Researcher: The target is PutR, a transcriptional activator from Gammaproteobacteria.

Target sequence: MRRLERDGFITGYVALADAALLNANTVAFIQVLLTNTSTENLRAFNREMRALAEVESCHMVAGGFDYLIKIRCADMQHYQRFLGEKLAAIPLVAQTHTYVVIEEVKSETAIPLDNVPR

Starting nanobody, numbered sequentially along the chain: QVQLQESGGGTVQPGGSLKLSCSAAPEPGYYILSIGWFRQAPGQEREFVAGIRWSNGNAYYADSVKGRFTISRDNAMNAVYLQMNSVKAEDTAVYYCAAKVLKTEYGIRGFEQYWGQGTQVTVSS

Structure prediction before any mutation:
């Protein structure tokens, strides 16, 4: 452990929390398609996503849409306000498609050491 | 149920200026999320020009117009203006006002987009 930290393999520690006790029971994935994907507009969208507390992860992807974001909200009403008022209100957003999570079968923040290439 | 009305189109010389206006008339139960401008030249697809997020007034621009066009709003009038400066021949197009609108009865759909009828801008010497 101490050697892995000194060598930079371990960059920090996180605590795992019970989402229900934190009032964060609704998880959804949202595909986002932008109207304009210029470098400056991508940076503007990235900045917006970093500022949103509901956004747990945001990945720019290659494919049929531009971003896949994971959000965590208190409930479906909170989700609906987020989708309209915080995401769709951004003029760059052309389309969204939402996948509400029914069950988190596996969700890990740790990197499995067995799969790390040498 | 949102009516959009554009005005201000016309002919302008290269390097000149033109100001477009768009007013929105949403029916009760419809909330404006953003208003912006798209344009379409003959034989091309409609493209984003500029837009304003209604809640905070943040403006967004296509790279081709940034530094030359300025979008602004009047919240009380539900109106948006596009100041076009240093216009180029490539700016010739039909300009469409577009609004993203939250409809309260579509809780999970997020928004609908409404379009105006378009106003022609022609840049010619």
């Amino acid at each position: 452990m101490r050697r892995l930290e000194r060598d930079g393999f371990i960059t920090g520690y996180v605590a795992l929390a019970d989402a229900a006790l934190l009032n964060a029971n609704t998880v959804a994935f949202i595909q986002v398609l932008l109207t304009n994907t210029s470098t400056e507009n991508l940076r503007a969208f990235n900045r917006e996503m970093r500022a949103l507390a509901e956004v747990e992860s945001c990945h720019m992807v290659a494919g049929g849409f531009d971003y896949l974001i994971k959000i965590r909200c208190a409930d479906m009403q909170h989700y609906q306000r987020f989708l309209g008022e915080k995401l769709a209100a951004i003029p760059l957003v052309a389309q969204t498609h939402t996948y509400v999570v029914i069950e988190e079968v596996k969700s890990e923040t740790a990197i499995p050491l067995d799969n790390v290439p040498r | 149920q949102v009516q959009l009305q554009e005005s201000g189109g016309g002919t302008v010389q290269p390097g000149g200026s033109l100001k477009l206006s768009c007013s929105a008339a949403p029916e009760p139960g419809y909330y404006i999320l953003s208003i912006g401008w798209f344009r379409q030249a003959p034989g091309q697809e409609r493209e984003f020009v500029a837009g304003i997020r209604w809640s905070n007034g943040n403006a967004y621009y296509a790279d081709s117009v940034k530094g030359r066009f300025t979008i602004s709003r009047d919240n009380a009038m539900n109106a948006v203006y596009l100041q076009m400066n240093s216009v180029k021949a490539e700016d010739t197009a039909v300009y469409y006002c577009a609004a993203k609108v939250l409809k309260t009865e579509y809780g999970i759909r997020g928004f609908e987009q409404y379009w105006g009828q378009g106003t022609q801008v022609t840049v010619s010497s």

Modeller: Every binding verdict here comes from the interface of a predicted structure, so both are computed, not measured.

Researcher: What does Y60S/F111V do?

Modeller: It gives a poorer predicted binder than the start. In the starting design, CDR2's Tyr60 hydrogen-bonds to target Glu48 and rests against Ile90, Pro91 and Leu92, while CDR3's Phe111 touches target Ala88. The candidate has no reliable pose, perhaps because smaller side chains cannot cover those surfaces.

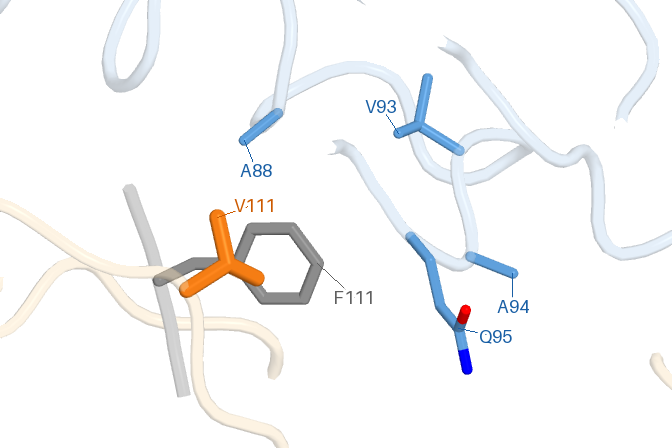
F111V overlaid on the earlier pose near Ala88 and Val93, with the old side chain gray, the new one orange and target residues blue. In every panel, a dashed line is a polar contact in that particular model; some don't hold up in repeat predictions, and the text doesn't count them.

Researcher: And L33F/G51D/R53K?

Modeller: The predicted effect is negative. CDR1's Leu33 originally lies against target Gly84 and Ala89, and CDR2's Gly51 grazes Pro91. Binder Arg53 forms a salt bridge with target Glu48 and a hydrogen bond to Glu85's backbone. Lysine keeps the charge but has fewer hydrogen-bond donors. With no dependable pose, the swaps' effects cannot be separated.

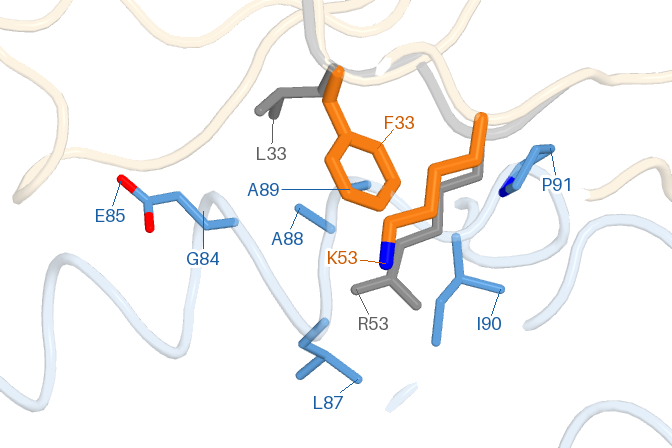
L33F and R53K overlaid on the earlier pose, near target Gly84, Glu85 and Ala89.

Researcher: How does R53K/Y60W/F111K fare?

Modeller: It is far less likely to bind, by the model, and its placement is uncertain. Both binder residues that engage target Glu48 change, and a charge replaces the ring beside nonpolar Ala88. Any of these could be costly.

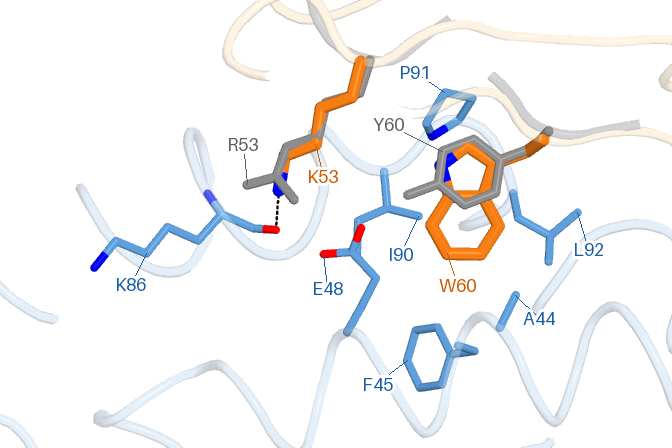
Y60W and R53K with target Glu48, Lys86 and Pro91.

Researcher: What about I108F, in CDR3?

Modeller: The predicted effect is neutral. Binder Ile108 only brushes target Gln80 and Leu83, and phenylalanine finds no consistent partner. The start remains the running best.

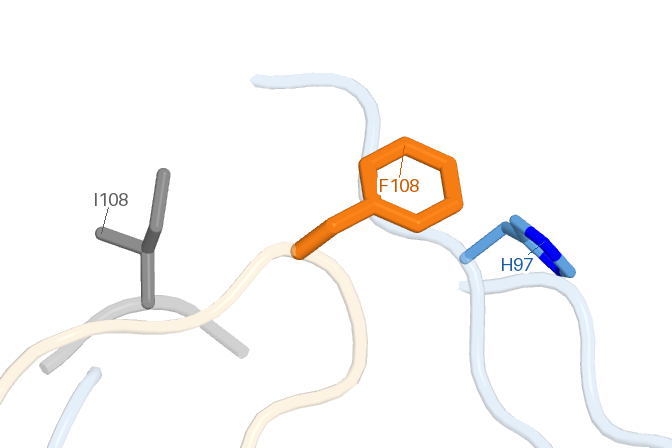
I108F near target His97, with the old binder overlaid on the new pose.

Researcher: And Q113L, also in CDR3?

Modeller: Predicted binding is about the same, so the swap is not kept. Binder Gln113 has no stable contact, whereas leucine lies against target Ala94 and pairs with it backbone to backbone. The binder shifts and gives up contacts with target Thr35, Ala89 and Pro91, which may offset its gains.

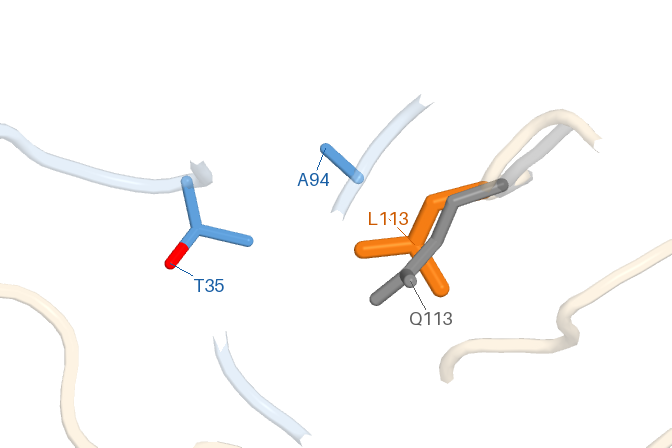
Q113L near target Thr35 and Ala94, with the old binder overlaid on the new pose.

Researcher: What happens with L33T?

Modeller: That swap is computed to be unfavorable, and no convincing pose emerges. Threonine is shorter and more polar than leucine, so it plausibly covers target Gly84 and Ala89 less well.

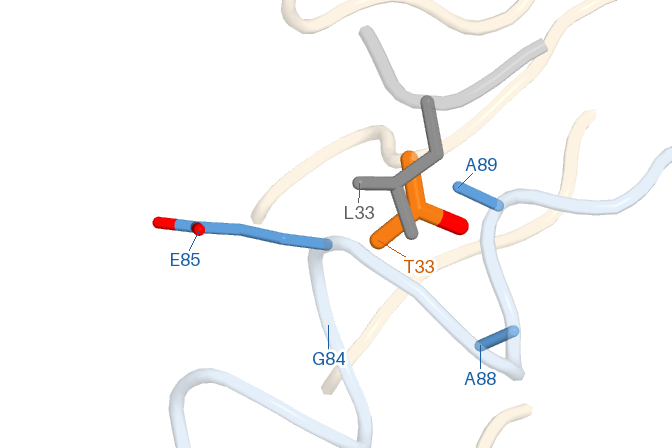
L33T beside target Gly84, Glu85, Ala88 and Ala89.

Researcher: What about Y31R/I108F/E112Q?

Modeller: This is a better predicted binder and becomes the running best. The pose shifts, and binder Phe108 now meets target Met76, a good hydrophobic partner for a ring, while its backbone hydrogen-bonds to Tyr79. Binder Gln112 reaches target Gln95, where glutamate had no lasting contact. CDR1 position 31 stays unengaged. Since I108F alone is neutral, the gain appears to need at least one of the other swaps.

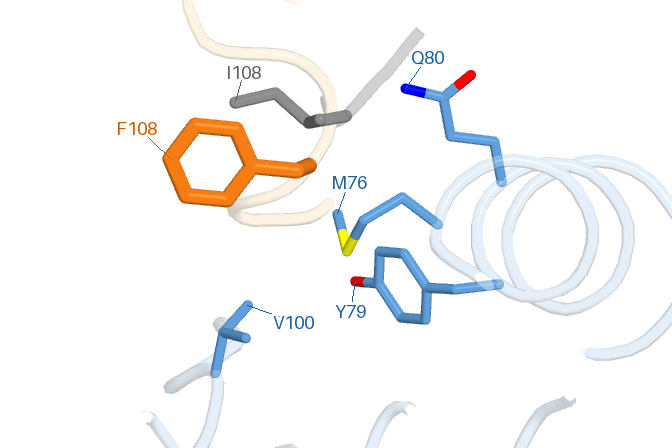
I108F with target Met76, Tyr79, Gln80 and Val100.

Researcher: How does K100W/F111W compare, both in CDR3?

Modeller: It is predicted to bind much more weakly, with no trustworthy pose. In the running best, binder Lys100 hydrogen-bonds to the backbone of target Ala88, Ile90 and Val93, and Phe111 nestles among Leu83, Leu87, Ala88, Val93 and Thr96. Tryptophan cannot mimic lysine's amino group, and it may be too bulky for the phenylalanine's site.

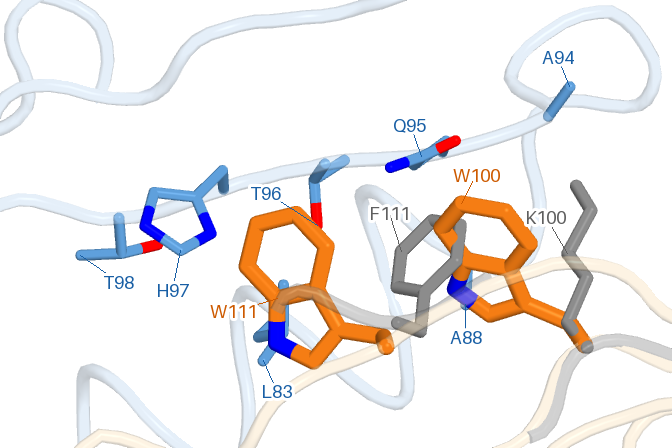
F111W and K100W overlaid on the earlier pose, near target Leu83, Ala88 and Thr96.

Researcher: And L33I/Y60H/G110L?

Modeller: The predicted effect is strongly negative. Beforehand, binder Leu33 touches target Gly84 and Ala88, Tyr60 touches Pro91, and CDR3's Gly110 skims Leu83, Thr96 and Thr98. Leucine might crowd that last spot, but the candidate's pose is too uncertain to tell.

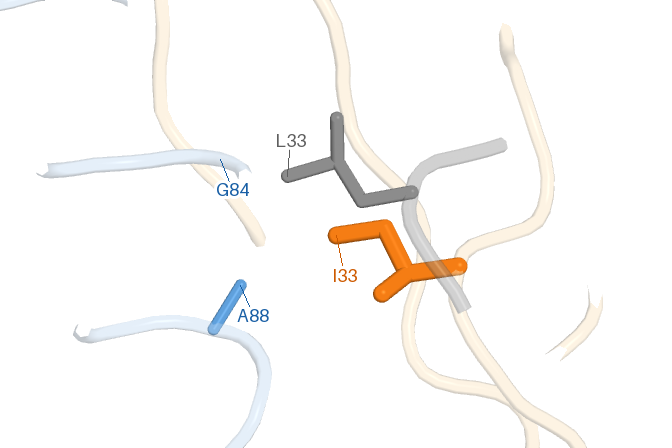
L33I beside target Gly84 and Ala88.

Researcher: What comes of R109G/G110D?

Modeller: It is predicted to bind more tightly and takes over as the running best. Binder Asp110 hydrogen-bonds to target Thr96 and Thr98, including Thr98's backbone, and lies against His97. A carboxylate suits threonine hydroxyls, and glycine has no side chain to offer them. Binder position 109 loses its backbone pairing with Thr98, though glycine's flexibility may help the aspartate settle. The credit belongs to the pair.

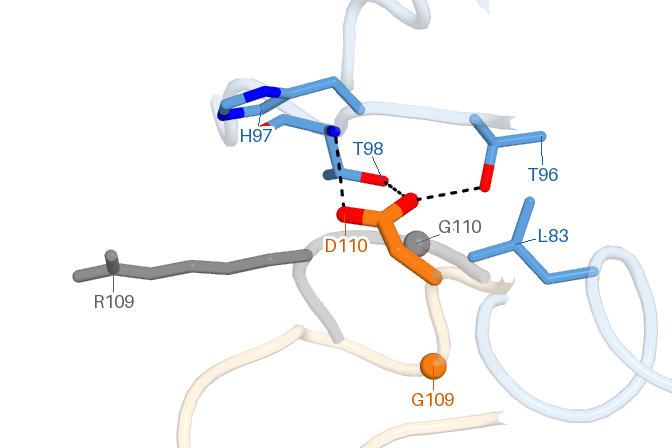
G110D and R109G with target Leu83, Thr96, His97 and Thr98.

Researcher: What about Y60F/F111P?

Modeller: The result is a poorer predicted binder. Binder Phe60 covers target Ile90, Pro91 and Leu92, where tyrosine now only grazes Pro91. However, Pro111 loses the contacts with target Leu87 and Val93 and the hydrogen bonds to Thr96. Proline has no backbone NH to donate, which may matter at this strand. The binder also shifts, releasing target Asn36.

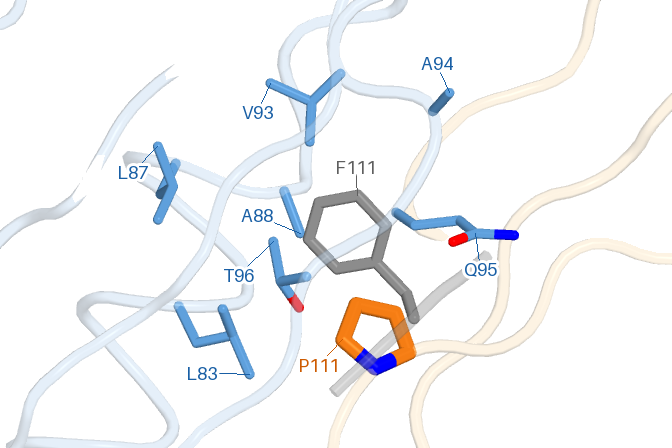
F111P with target Leu83, Leu87, Ala88, Val93 and Thr96.

Researcher: How does Q113L do in this background?

Modeller: Here it is computed to be favorable, and it joins the running best. Binder Leu113 keeps glutamine's packing and backbone pairing with target Ala94 but drops a hydrogen bond to Thr35, while binder Phe111 gains target Leu83. Leucine may suit the alanine's nonpolar surface better. The same swap is neutral in the starting design, so its value depends on context.

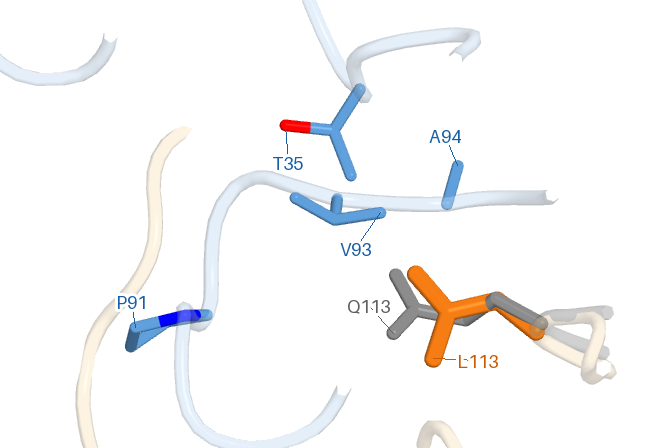
Q113L with target Thr35, Pro91, Val93 and Ala94.

Researcher: And R53S/F108Y/L113R?

Modeller: This candidate is much less likely to bind, by the model. Serine at binder position 53 loses arginine's hydrogen bond to target Glu85's backbone, probably for lack of reach. Binder Tyr108 keeps target Met76 but trades Gln80 for Val100, and Arg113 touches Ala94 without the backbone pairing. The binder also moves off target Asn36.

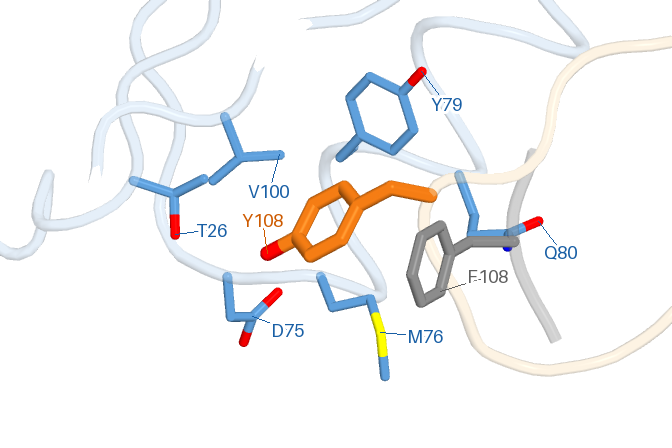
F108Y with target Met76, Tyr79, Gln80 and Val100.

Researcher: What does K103E do, in CDR3?

Modeller: Predicted binding is essentially unchanged, and the running best stays. Neither side chain holds a contact with the target, which probably explains why the charge reversal is tolerated. Binder Phe111 loses target Leu83, so that contact alone seems not to be decisive.

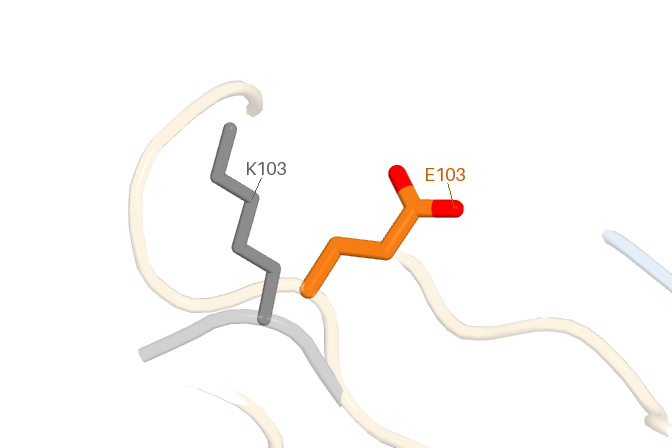
K103E, with no target residue close enough to be drawn.

Researcher: What about D110N/F111Y/L113H?

Modeller: The predicted effect is negative. The binder shifts, and Asn110 keeps none of aspartate's bonds to target Thr96 and Thr98. Binder Tyr111 still hydrogen-bonds to Thr96 but leaves Leu87 and Val93, whose nonpolar surface may not suit a hydroxyl. Binder His113 bonds to target Ala94's backbone without leucine's packing. A new salt bridge from binder Arg31 to target Glu85 does not make up the difference.

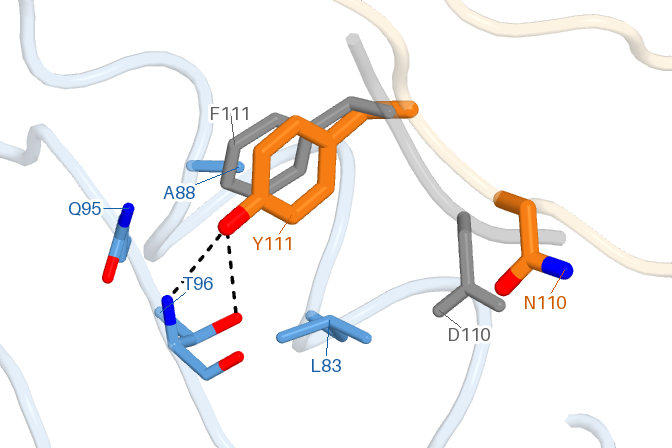
F111Y and D110N near target Leu83, Gln95 and Thr96, with the old binder overlaid on the new pose.

Researcher: And K103D/L113R?

Modeller: It is predicted to bind more weakly. Binder position 103 stays out of contact, while Arg113 retains the interactions with target Ala94 and adds hydrogen bonds to Thr35 and Pro91's backbone. The contacts do not explain the decline, though partly burying a charge could carry a cost.

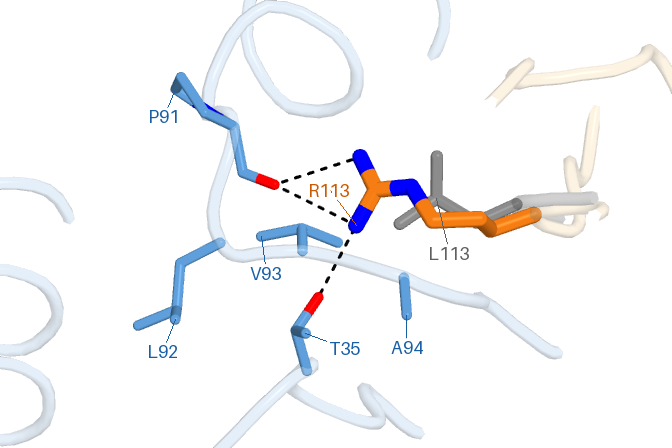
L113R with target Thr35, Pro91, Leu92, Val93 and Ala94.

Researcher: How does R53I/L113R turn out?

Modeller: The combination is computed to be unfavorable. Binder Arg113 makes those same extra bonds. Binder Ile53 rests against target Glu85 and Ala89, but its hydrocarbon side chain cannot replace arginine's hydrogen bond. Framework Phe38, Glu45 and Arg46 also lose their hold on target Thr35 and Asn36.

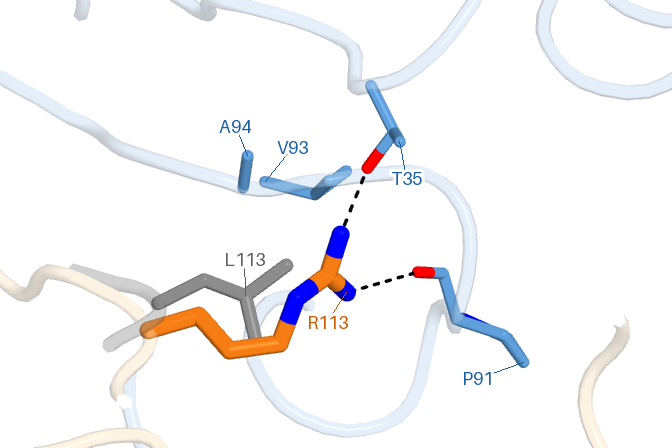
L113R with target Thr35, Pro91, Val93 and Ala94.

Researcher: What about D110L/L113Y?

Modeller: That is a far poorer predicted binder. Binder Leu110 has no polar group for the target threonines and makes no stable contact. Binder Tyr113 only skims the area around target Ala94, losing the backbone pairing, and the shifted binder lets go of Asn36. Both anchors on that target strand are gone, which plausibly explains the large drop.

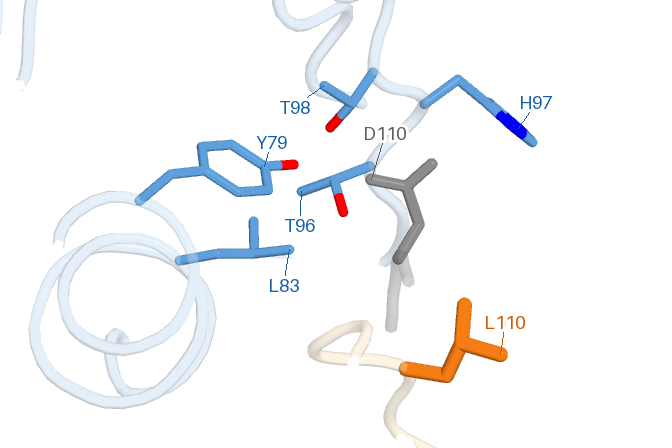
D110L with target Leu83, Thr96, His97 and Thr98.

Researcher: Which design is best overall?

Modeller: The one carrying Y31R/I108F/R109G/G110D/E112Q/Q113L. It is a far better predicted binder than the start, although its modelled interface is only moderately certain.

Final sequence: QVQLQESGGGTVQPGGSLKLSCSAAPEPGYRILSIGWFRQAPGQEREFVAGIRWSNGNAYYADSVKGRFTISRDNAMNAVYLQMNSVKAEDTAVYYCAAKVLKTEYGFGDFQLYWGQGTQVTVSS

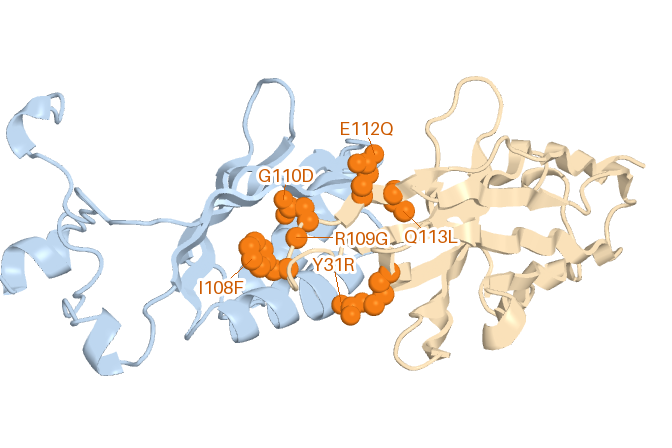
The final complex, with the target pale blue, the binder pale orange and side chains that differ from the start as orange spheres.

Researcher: So what does this target want from a binder?

Modeller: The predictions favor a CDR3 that runs along the target strand from Ala94 to Thr98. On the binder, that means aspartate at 110 for the threonines, phenylalanine at 111 for the hydrophobic patch around Leu87 and Val93, glutamine at 112 beside Gln95, and leucine at 113 against Ala94. Binder Phe108 covers target Met76, and Lys100 donates hydrogen bonds to the backbone of target Ala88, Ile90 and Val93.

Around that core, the predictions favor keeping binder Arg53 for target Glu85's backbone, Tyr60 near Pro91, and the framework contacts with Thr35 and Asn36. Binder Leu33 is also worth retaining, though it lacks a steady contact in the final pose, while position 103 tolerates glutamate.

They argue against replacing binder Lys100, Asp110 or Phe111, shortening Arg53, or putting arginine or an aromatic ring at 113. Those warnings rest on combined swaps, so each is tentative. Extra hydrogen bonds do not guarantee better predicted binding, and a swap that is neutral in one design can help in another.